Interviewer: What surface of the target does the binder cover?

Designer: The target is ornithine decarboxylase antizyme from Agaricomycetes fungi, possibly just one domain of it. The binder, a 67-residue minibinder, covers an exposed strand and the neighboring helical surface, where acidic and hydrophobic side chains mingle. All structures and outcomes here are computational predictions, and none comes from an assay.

Interviewer: The target sequence is: MATPPLTPDDAPEEGNGSLSALGAKQSAFLSAIFPRNALSAAPYAKSVSISTPGEGTTFEGVVLSLPDTSKTFYVDGKCAATVNLRESIVALLDLADEQLECNALVIVLERSSPDLGDLLHSLMYVGGTVVTKPVFPTDAAYVLVGMEI

The starting binder is: RRRYYLPPPDGGEPEVLPLSPRLLDLLRRDPADPERPRRIPVFRRPPPGSDTWELVYALVERIRPAQ

Predicted starting complex, target first:
């Protein structure tokens, strides 16, 4: 039973089509990472997207500002899988720190990625650590790699 | 004060911005060939009404004595 209908909650959102479209975009990435808690976390989440103009690709991210936790920028790790990972991570840390005012950066990796092992090793080399105590239960499809700011 | 250029969107004058401490540390640990400008990824602020940050490659000038 893959998805349809995944939850009856989709029916209530149909009454607010335009808001649901915006919320669905932000909730899709947040919901993918934290499926049990996306709705309760949504008031504390701000969507942030990243574009790479050479390829026309957009990567999803979210800033999560839960009470009594570090403000954290979660970003699709595919945006960092570029020619120079170290430089990409520096750019992401600057974005998170100086522009988004976060205290932590979390790179979201897909467990099924054929490059997962190489990406994990490279991220740990530049100071990342696997997140073992996430703020909410994380979907098993993902591995989270955190960096404190 | 240190500087880098962002490529202009329509070929106008380059945007000159100060180097962040992290970018400065990156350049110090892995110095580019001093005879070639180095290109470093940075994020351009979205226009009003957008939440999308654009990744661009900025040229980094060498530090000159008479900055």
């Amino acid at each position: 039973m893959a998805t349809p209908p995944l939850t009856p909650d989709d029916a209530p959102e149909e009454g607010n089509g335009s808001l649901s479209a915006l919320g669905a975009k932000q909730s899709a990435f947040l919901s993918a990472i934290f499926p049990r808690n996306a709705l309760s976390a949504a008031p504390y989440a701000k969507s942030v997207s990243i574009s790479t103009p050479g390829e026309g690709t957009t990567f999803e991210g979210v800033v999560l500002s839960l009470p009594d936790t570090s403000k954290t920028f979660y970003v699709d790790g595919k945006c960092a899988a570029t020619v120079n990972l170290r430089e990409s991570i520096v750019a992401l840390l600057d974005l998170a720190d100086e522009q988004l005012e976060c205290n932590a950066l979390v790179i979201v990796l897909e467990r099924s990625s054929p490059d997962l092992g190489d990406l994990l090793h490279s991220l740990m080399y530049v100071g990342g650590t696997v997140v073992t105590k996430p703020v909410f239960p994380t979907d098993a499809a993902y591995v989270l790699v955190g960096m404190e700011i | 004060r240190r500087r880098y250029y962002l490529p202009p969107p329509d070929g106008g004058e380059p945007e000159v911005l100060p180097l962040s401490p992290r970018l400065l540390d990156l350049l110090r640990r892995d110095p580019a060939d001093p005879e070639r400008p180095r290109r470093i990824p940075v994020f351009r602020r979205p226009p009003p009404g957008s939440d999308t940050w654009e990744l661009v490659y900025a040229l980094v000038e060498r530090i000159r004595p008479a900055q």

How do they fit together?

Designer: The binder's fourth strand pairs its backbone with target S49 and S51. Its first helix lies across the target's helical surface, from R86 to D97. From its third strand, binder F43 reaches into a hydrophobic patch formed by target I50, A91, L92 and L95. Each round makes a mutation in the best design so far and is judged against that design.

Interviewer: We begin with L26M. In the binder's first helix, L26 rests against target R86, E87 and V90. What does methionine do?

Designer: Predicted binding is essentially unchanged, so leucine stays. M26 keeps E87 and V90 but loses R86, while binder D51 picks up target S47. The two side chains are hydrophobic and similar in size, which probably lets either cover this spot.

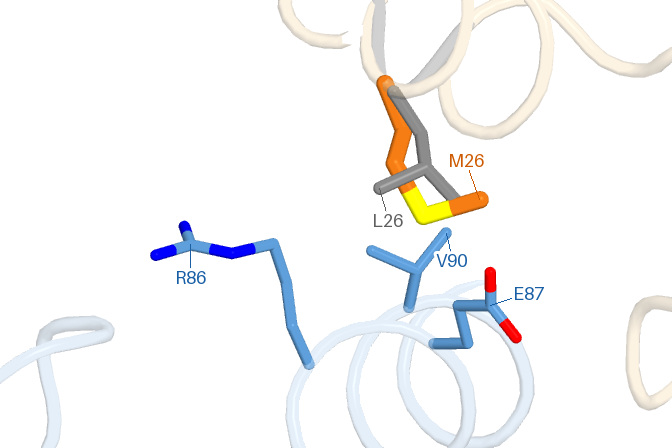
L26M is shown with target R86, E87 and V90, with the old side chain in gray, the new one in orange and the target's residues in blue. Each close-up shows one of several predicted models, with close polar atoms joined by dashes; the text follows the consensus of the predictions, so the two can differ.

Interviewer: What about E54R? Binder E54, on the fourth strand, lies against target P53.

Designer: The mutation is computed to be about neutral and is not kept. R54 leaves P53 and only grazes S51, and binder P41 gains contact with target S88. Since the charge can be reversed, it seems to matter little here.

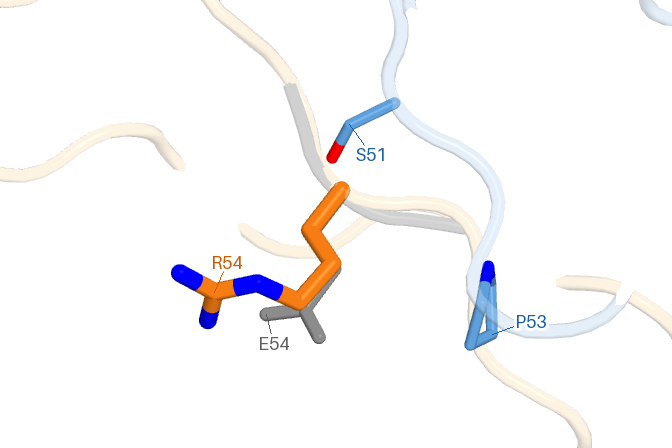
The E54R mutation is shown with target S51 and P53.

Interviewer: In the first helix, binder R22 sits against target L93, D94 and D97, forming salt bridges with both aspartates. How does R22K fare?

Designer: It is predicted to bind more weakly, and arginine remains. K22 holds on to L93 but loses the salt bridges, though binder W53 gains target L100. Positive charge alone appears insufficient. Arginine's broad guanidinium group can donate hydrogen bonds in several directions, which may be what spans the aspartates.

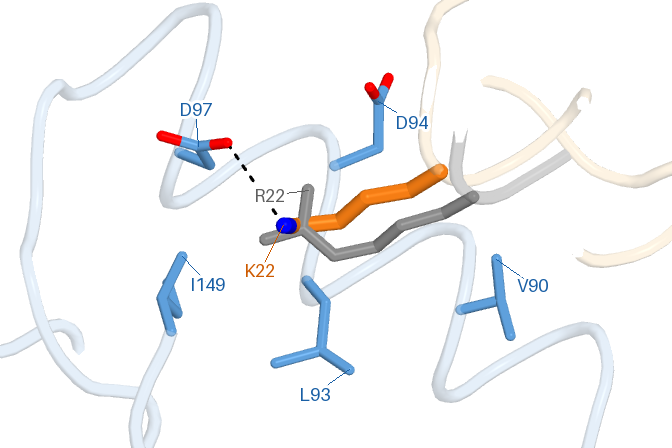
R22K appears beside target V90, L93, D94, D97 and I149.

Interviewer: Binder D51, in the loop before the fourth strand, makes a backbone hydrogen bond with target S49. What happens with D51N?

Designer: Predicted binding is stronger, and this becomes the best design so far. N51 preserves the bond to S49, settles against target S47 and hydrogen-bonds to its backbone. Asparagine's amide can donate a hydrogen bond where a charged aspartate cannot, so it plausibly secures this end of the strand pairing.

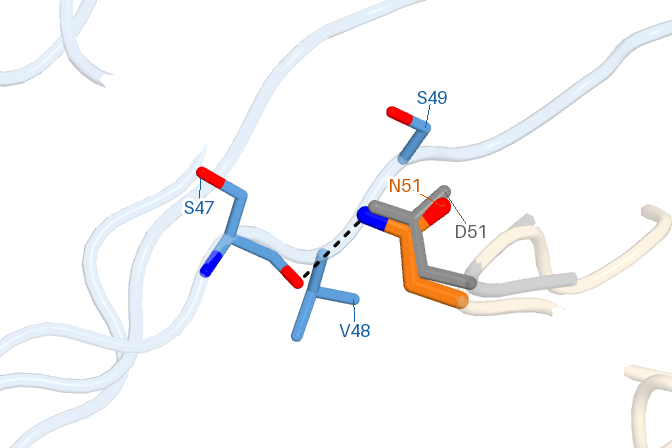
D51N is shown with target S47, V48 and S49.

Interviewer: With N51 in place, we return to binder E54 and its contact with target P53. What does E54A do?

Designer: It is predicted to diminish binding, so it is dropped. A54 only brushes S51. Some contacts form elsewhere, but the salt bridges from binder R22 to target D94 and binder R38 to target E87 disappear. Losing P53 is an incomplete explanation, because arginine loses it too at no evident cost. A long side chain may support the strand better than alanine does.

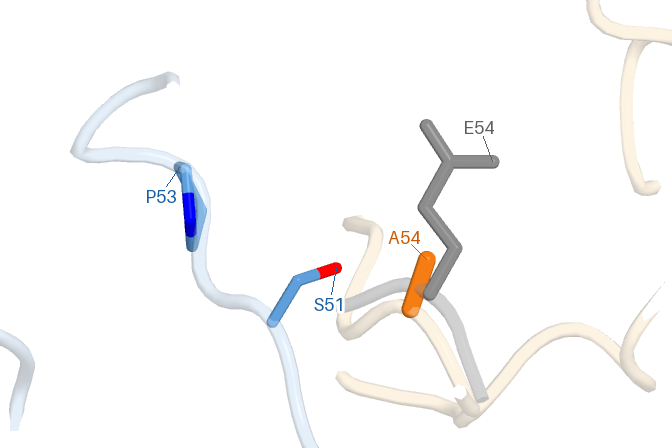
E54A is drawn with target S51 and P53.

Interviewer: Farther along that strand, binder L59 has no lasting contact with the target. What about L59P?

Designer: That design is expected to be a weaker binder, and leucine is retained. P59 makes no lasting contact either, yet binder R38 loses its salt bridge to target E87 and binder R22 no longer lies against D97. The effect is presumably indirect: proline lacks a backbone NH and restricts the chain's geometry, so it may distort the binder's sheet.

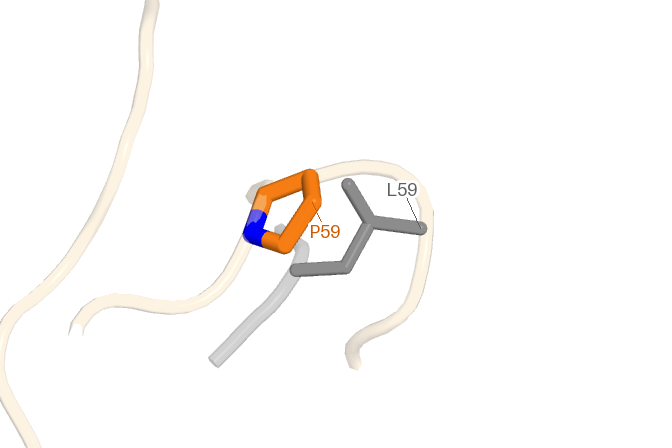
L59P is shown with no target residue close enough to be drawn.

Interviewer: Just before the first helix, binder S20 hydrogen-bonds to target D94. How does S20H compare?

Designer: Predicted binding is much weaker, so serine stays. H20 leans on D94 without the hydrogen bond, and binder R22 also loses its salt bridge to that aspartate. The ring may be a poor fit where a small hydroxyl lets both binder residues engage D94.

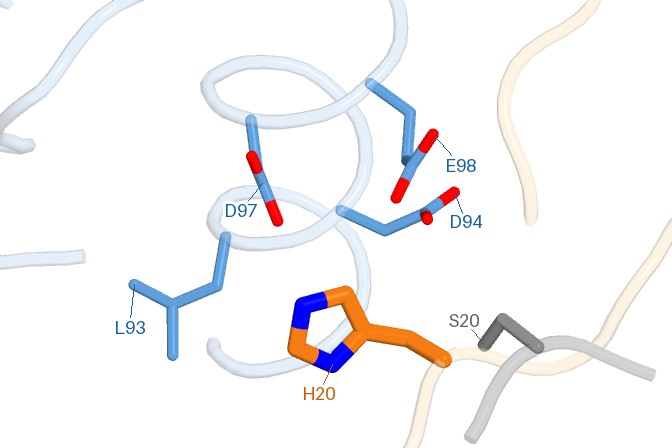
S20H is shown alongside target L93, D94, D97 and E98.

Interviewer: Binder F43 occupies the hydrophobic patch of target I50, A91, L92 and L95. What comes of F43M?

Designer: The change is computed to be unfavorable and is set aside. M43 reaches the same residues, so the contacts alone hardly explain it, although binder T52 does lose touch with target S51. A rigid aromatic ring probably fills the patch more fully than a slender, flexible methionine.

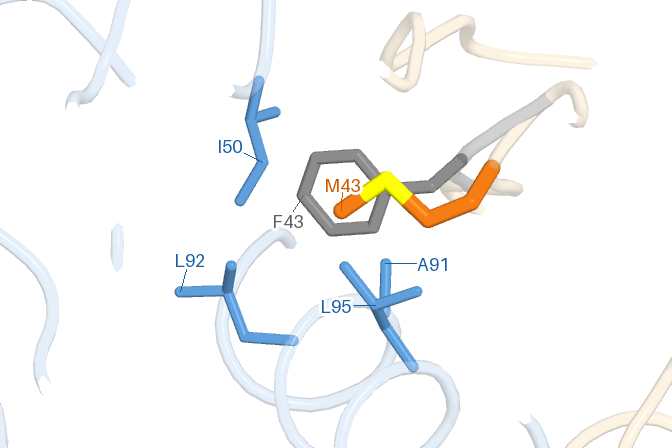
F43M is shown among target I50, A91, L92 and L95.

Interviewer: In the first helix, binder L23 touches target V90. What does L23F do?

Designer: It is predicted to boost binding greatly, and it joins N51 in the best design so far. F23 spreads across target E87, V90 and A91, and binder P41 now meets A91 too. The larger ring likely fills space that leucine leaves open, burying more of the target's helical surface.

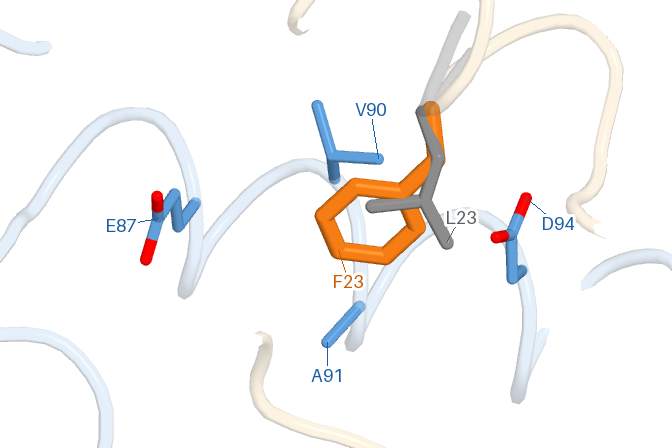
L23F is drawn with target E87, V90, A91 and D94.

Interviewer: On the third strand, binder R38 forms a salt bridge with target E87. What about R38F?

Designer: This design is predicted to bind far more weakly and is not carried forward. F38 finds no stable partner. Binder F23 also loses E87, and binder R22 loses its salt bridge to D94. A ring cannot replace the charge pairing, which may help hold the surrounding interface in position.

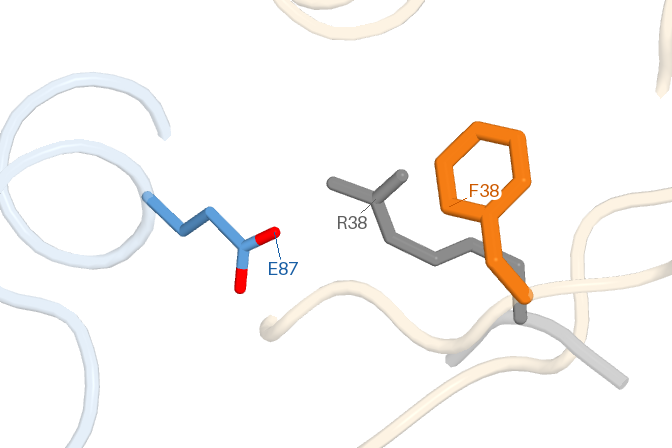
R38F is shown with target E87.

Interviewer: Binder F23 now covers target E87, V90 and A91. How does F23I turn out?

Designer: Predicted binding is far weaker, so phenylalanine stays. I23 merely skims V90 and D94, and binder P41 loses A91. Both leucine and isoleucine trail phenylalanine, which suggests that the position needs reach and a broad face as well as hydrophobicity.

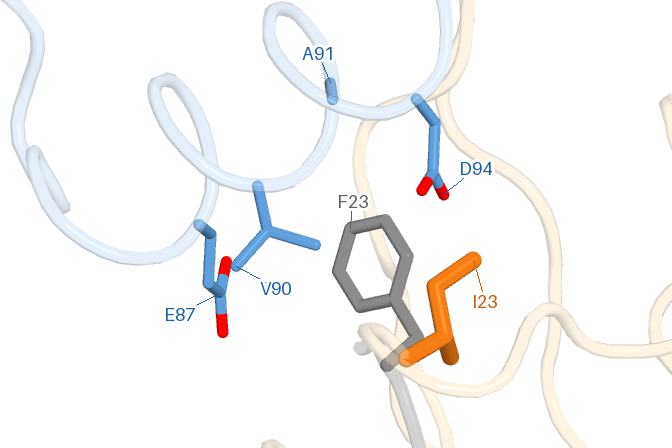
F23I appears with target E87, V90, A91 and D94.

Interviewer: Binder P41, on the third strand, nestles against target E87 and A91. What happens with P41W?

Designer: It is computed to be highly unfavorable, and proline is kept. The binder has no reliable predicted placement, so I can't describe new contacts. Tryptophan may be too large for this spot, or the strand may depend on proline's shape.

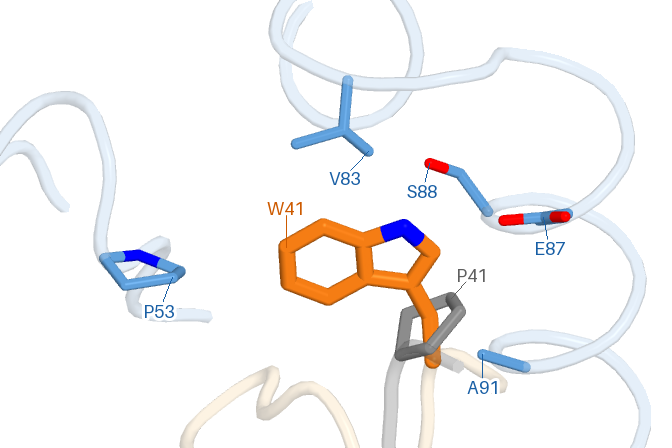
P41W is shown with target P53, V83, E87, S88 and A91.

Interviewer: In the best design so far, binder R22 lies against target L93 and D97 and forms salt bridges with D94 and D97. What does R22Y do?

Designer: The result is expected to be a much weaker binder and is discarded. Y22 touches L93, D94 and D97 and hydrogen-bonds to D97, but being neutral it forms no salt bridge. The pairing of binder R38 with target E87 is lost too. Covering these aspartates seems a poor substitute for complementing their charge.

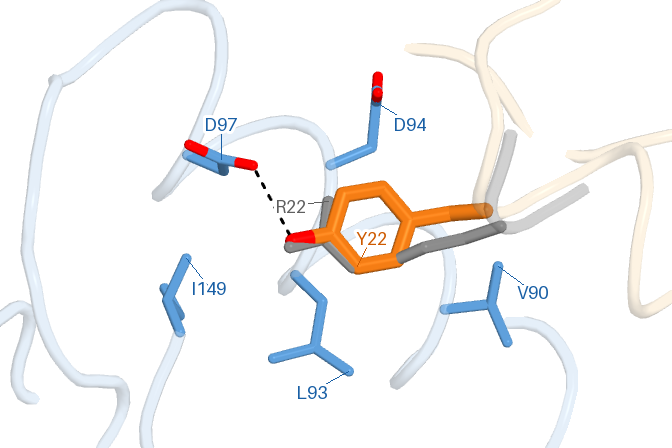
R22Y is drawn beside target V90, L93, D94, D97 and I149.

Interviewer: And R22E, replacing that same arginine by target L93, D94 and D97?

Designer: It is predicted to diminish binding sharply, so R22 stays. The complex is too uncertain to read contacts from. Glutamate would put negative charge beside the aspartates, making repulsion a likely cause.

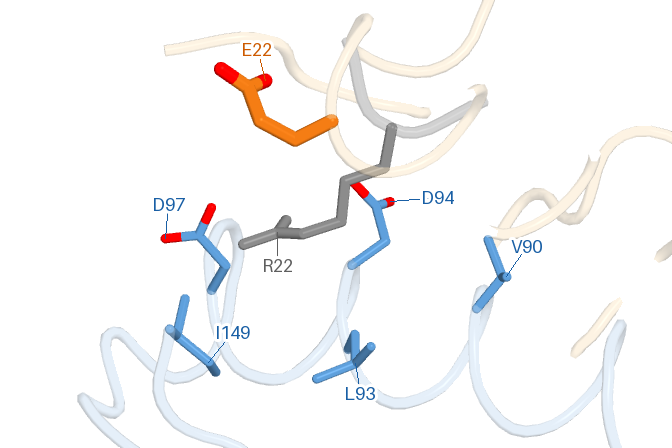
R22E is shown with target V90, L93, D94, D97 and I149.

Interviewer: On the fourth strand, binder L55 shares a backbone hydrogen bond with target S51 and rests on target T52. What about L55D?

Designer: Predicted binding is much weaker, and leucine remains. No dependable binding arrangement emerges. Aspartate is poorly suited to strands and costly to bury, so it may disrupt the pairing even though that hydrogen bond comes from the backbone.

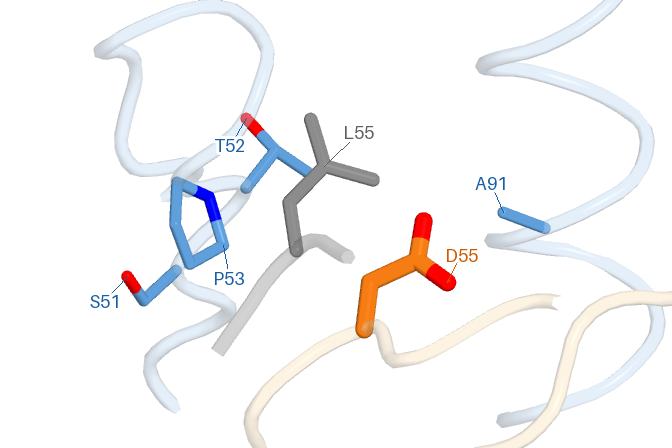
L55D appears with target S51, T52, P53 and A91.

Interviewer: On that strand, the binder's own T52 sits against target S49 and S51. How does T52E fare?

Designer: It is predicted to bind much more weakly and is not adopted. E52 makes only glancing contact with S49, and the binder shifts. Binder L17 and L19 find new contacts, but binder S20 and R22 lose their bonds to target D94. Threonine's short, branched side chain favors strands and probably fits beside the serines better than a long, charged one.

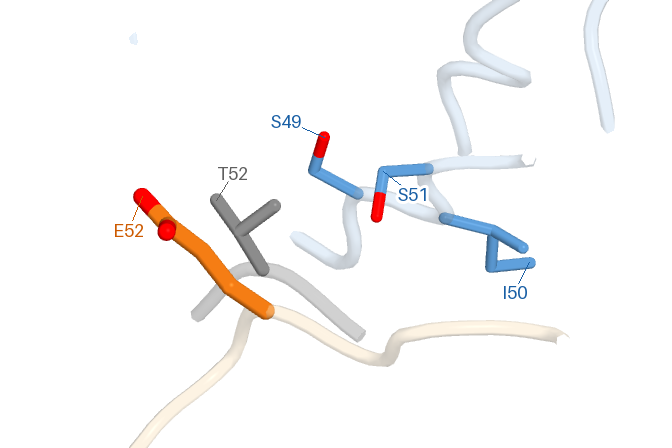
Binder mutation T52E is shown with target S49, I50 and S51.

Interviewer: Binder S20 still hydrogen-bonds to target D94. What does S20A do?

Designer: The mutation is computed to be strongly unfavorable, so serine is retained. A20 bonds to D94 through its backbone, and the binder moves. Binder F23 gains target L93 and D94, while binder R22 loses its contacts with L93 and D97 and its salt bridge to D94. Since histidine and alanine both fare badly, the serine hydroxyl itself seems to help position the helix.

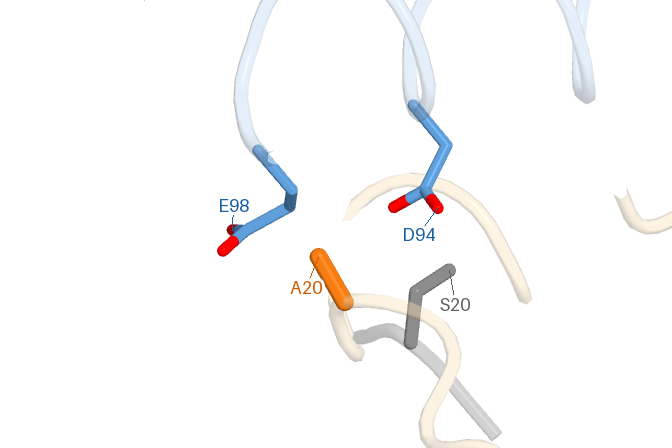
S20A is shown with target D94 and E98.

Interviewer: Which design is best overall?

Designer: The one carrying D51N and L23F. Its interface is confidently modelled, and it is expected to be a far stronger binder than the starting design. Its sequence is: RRRYYLPPPDGGEPEVLPLSPRFLDLLRRDPADPERPRRIPVFRRPPPGSNTWELVYALVERIRPAQ

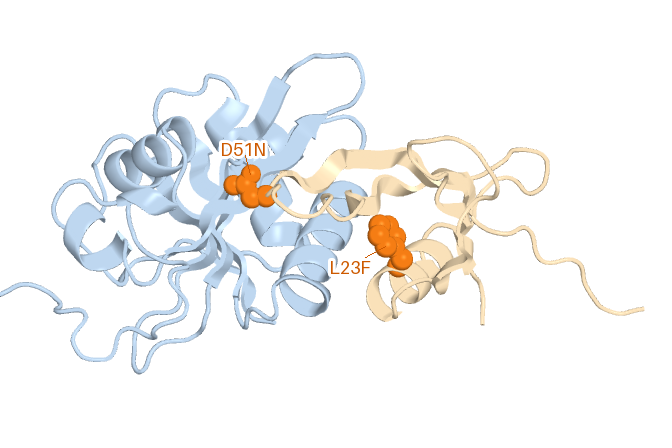
The whole final complex is shown with the target in pale blue, the binder in pale orange and the side chains that differ from the start as orange spheres.

Interviewer: What does this target want from a binder?

Designer: On the helical surface, the predictions favor aromatic rings at binder positions 23 and 43, one over target E87, V90 and A91, the other in the patch around I50 and L95. They favor compact proline at 41 and accept leucine or methionine at 26. For the target's acidic residues, they favor arginine at 22 facing D94 and D97, arginine at 38 facing E87, and serine at 20 bonding to D94.

Along the target's strand, they favor intact backbone pairing, with asparagine at binder position 51 reaching target S47, threonine at 52 and leucine at 55. Binder W53 also joins that pairing, though it is never varied. Position 54 accepts a long side chain of either charge. The predictions argue against acidic residues at 22, 52 or 55, against even lysine in place of R22, and against tryptophan at 41, alanine at 54 or proline at 59.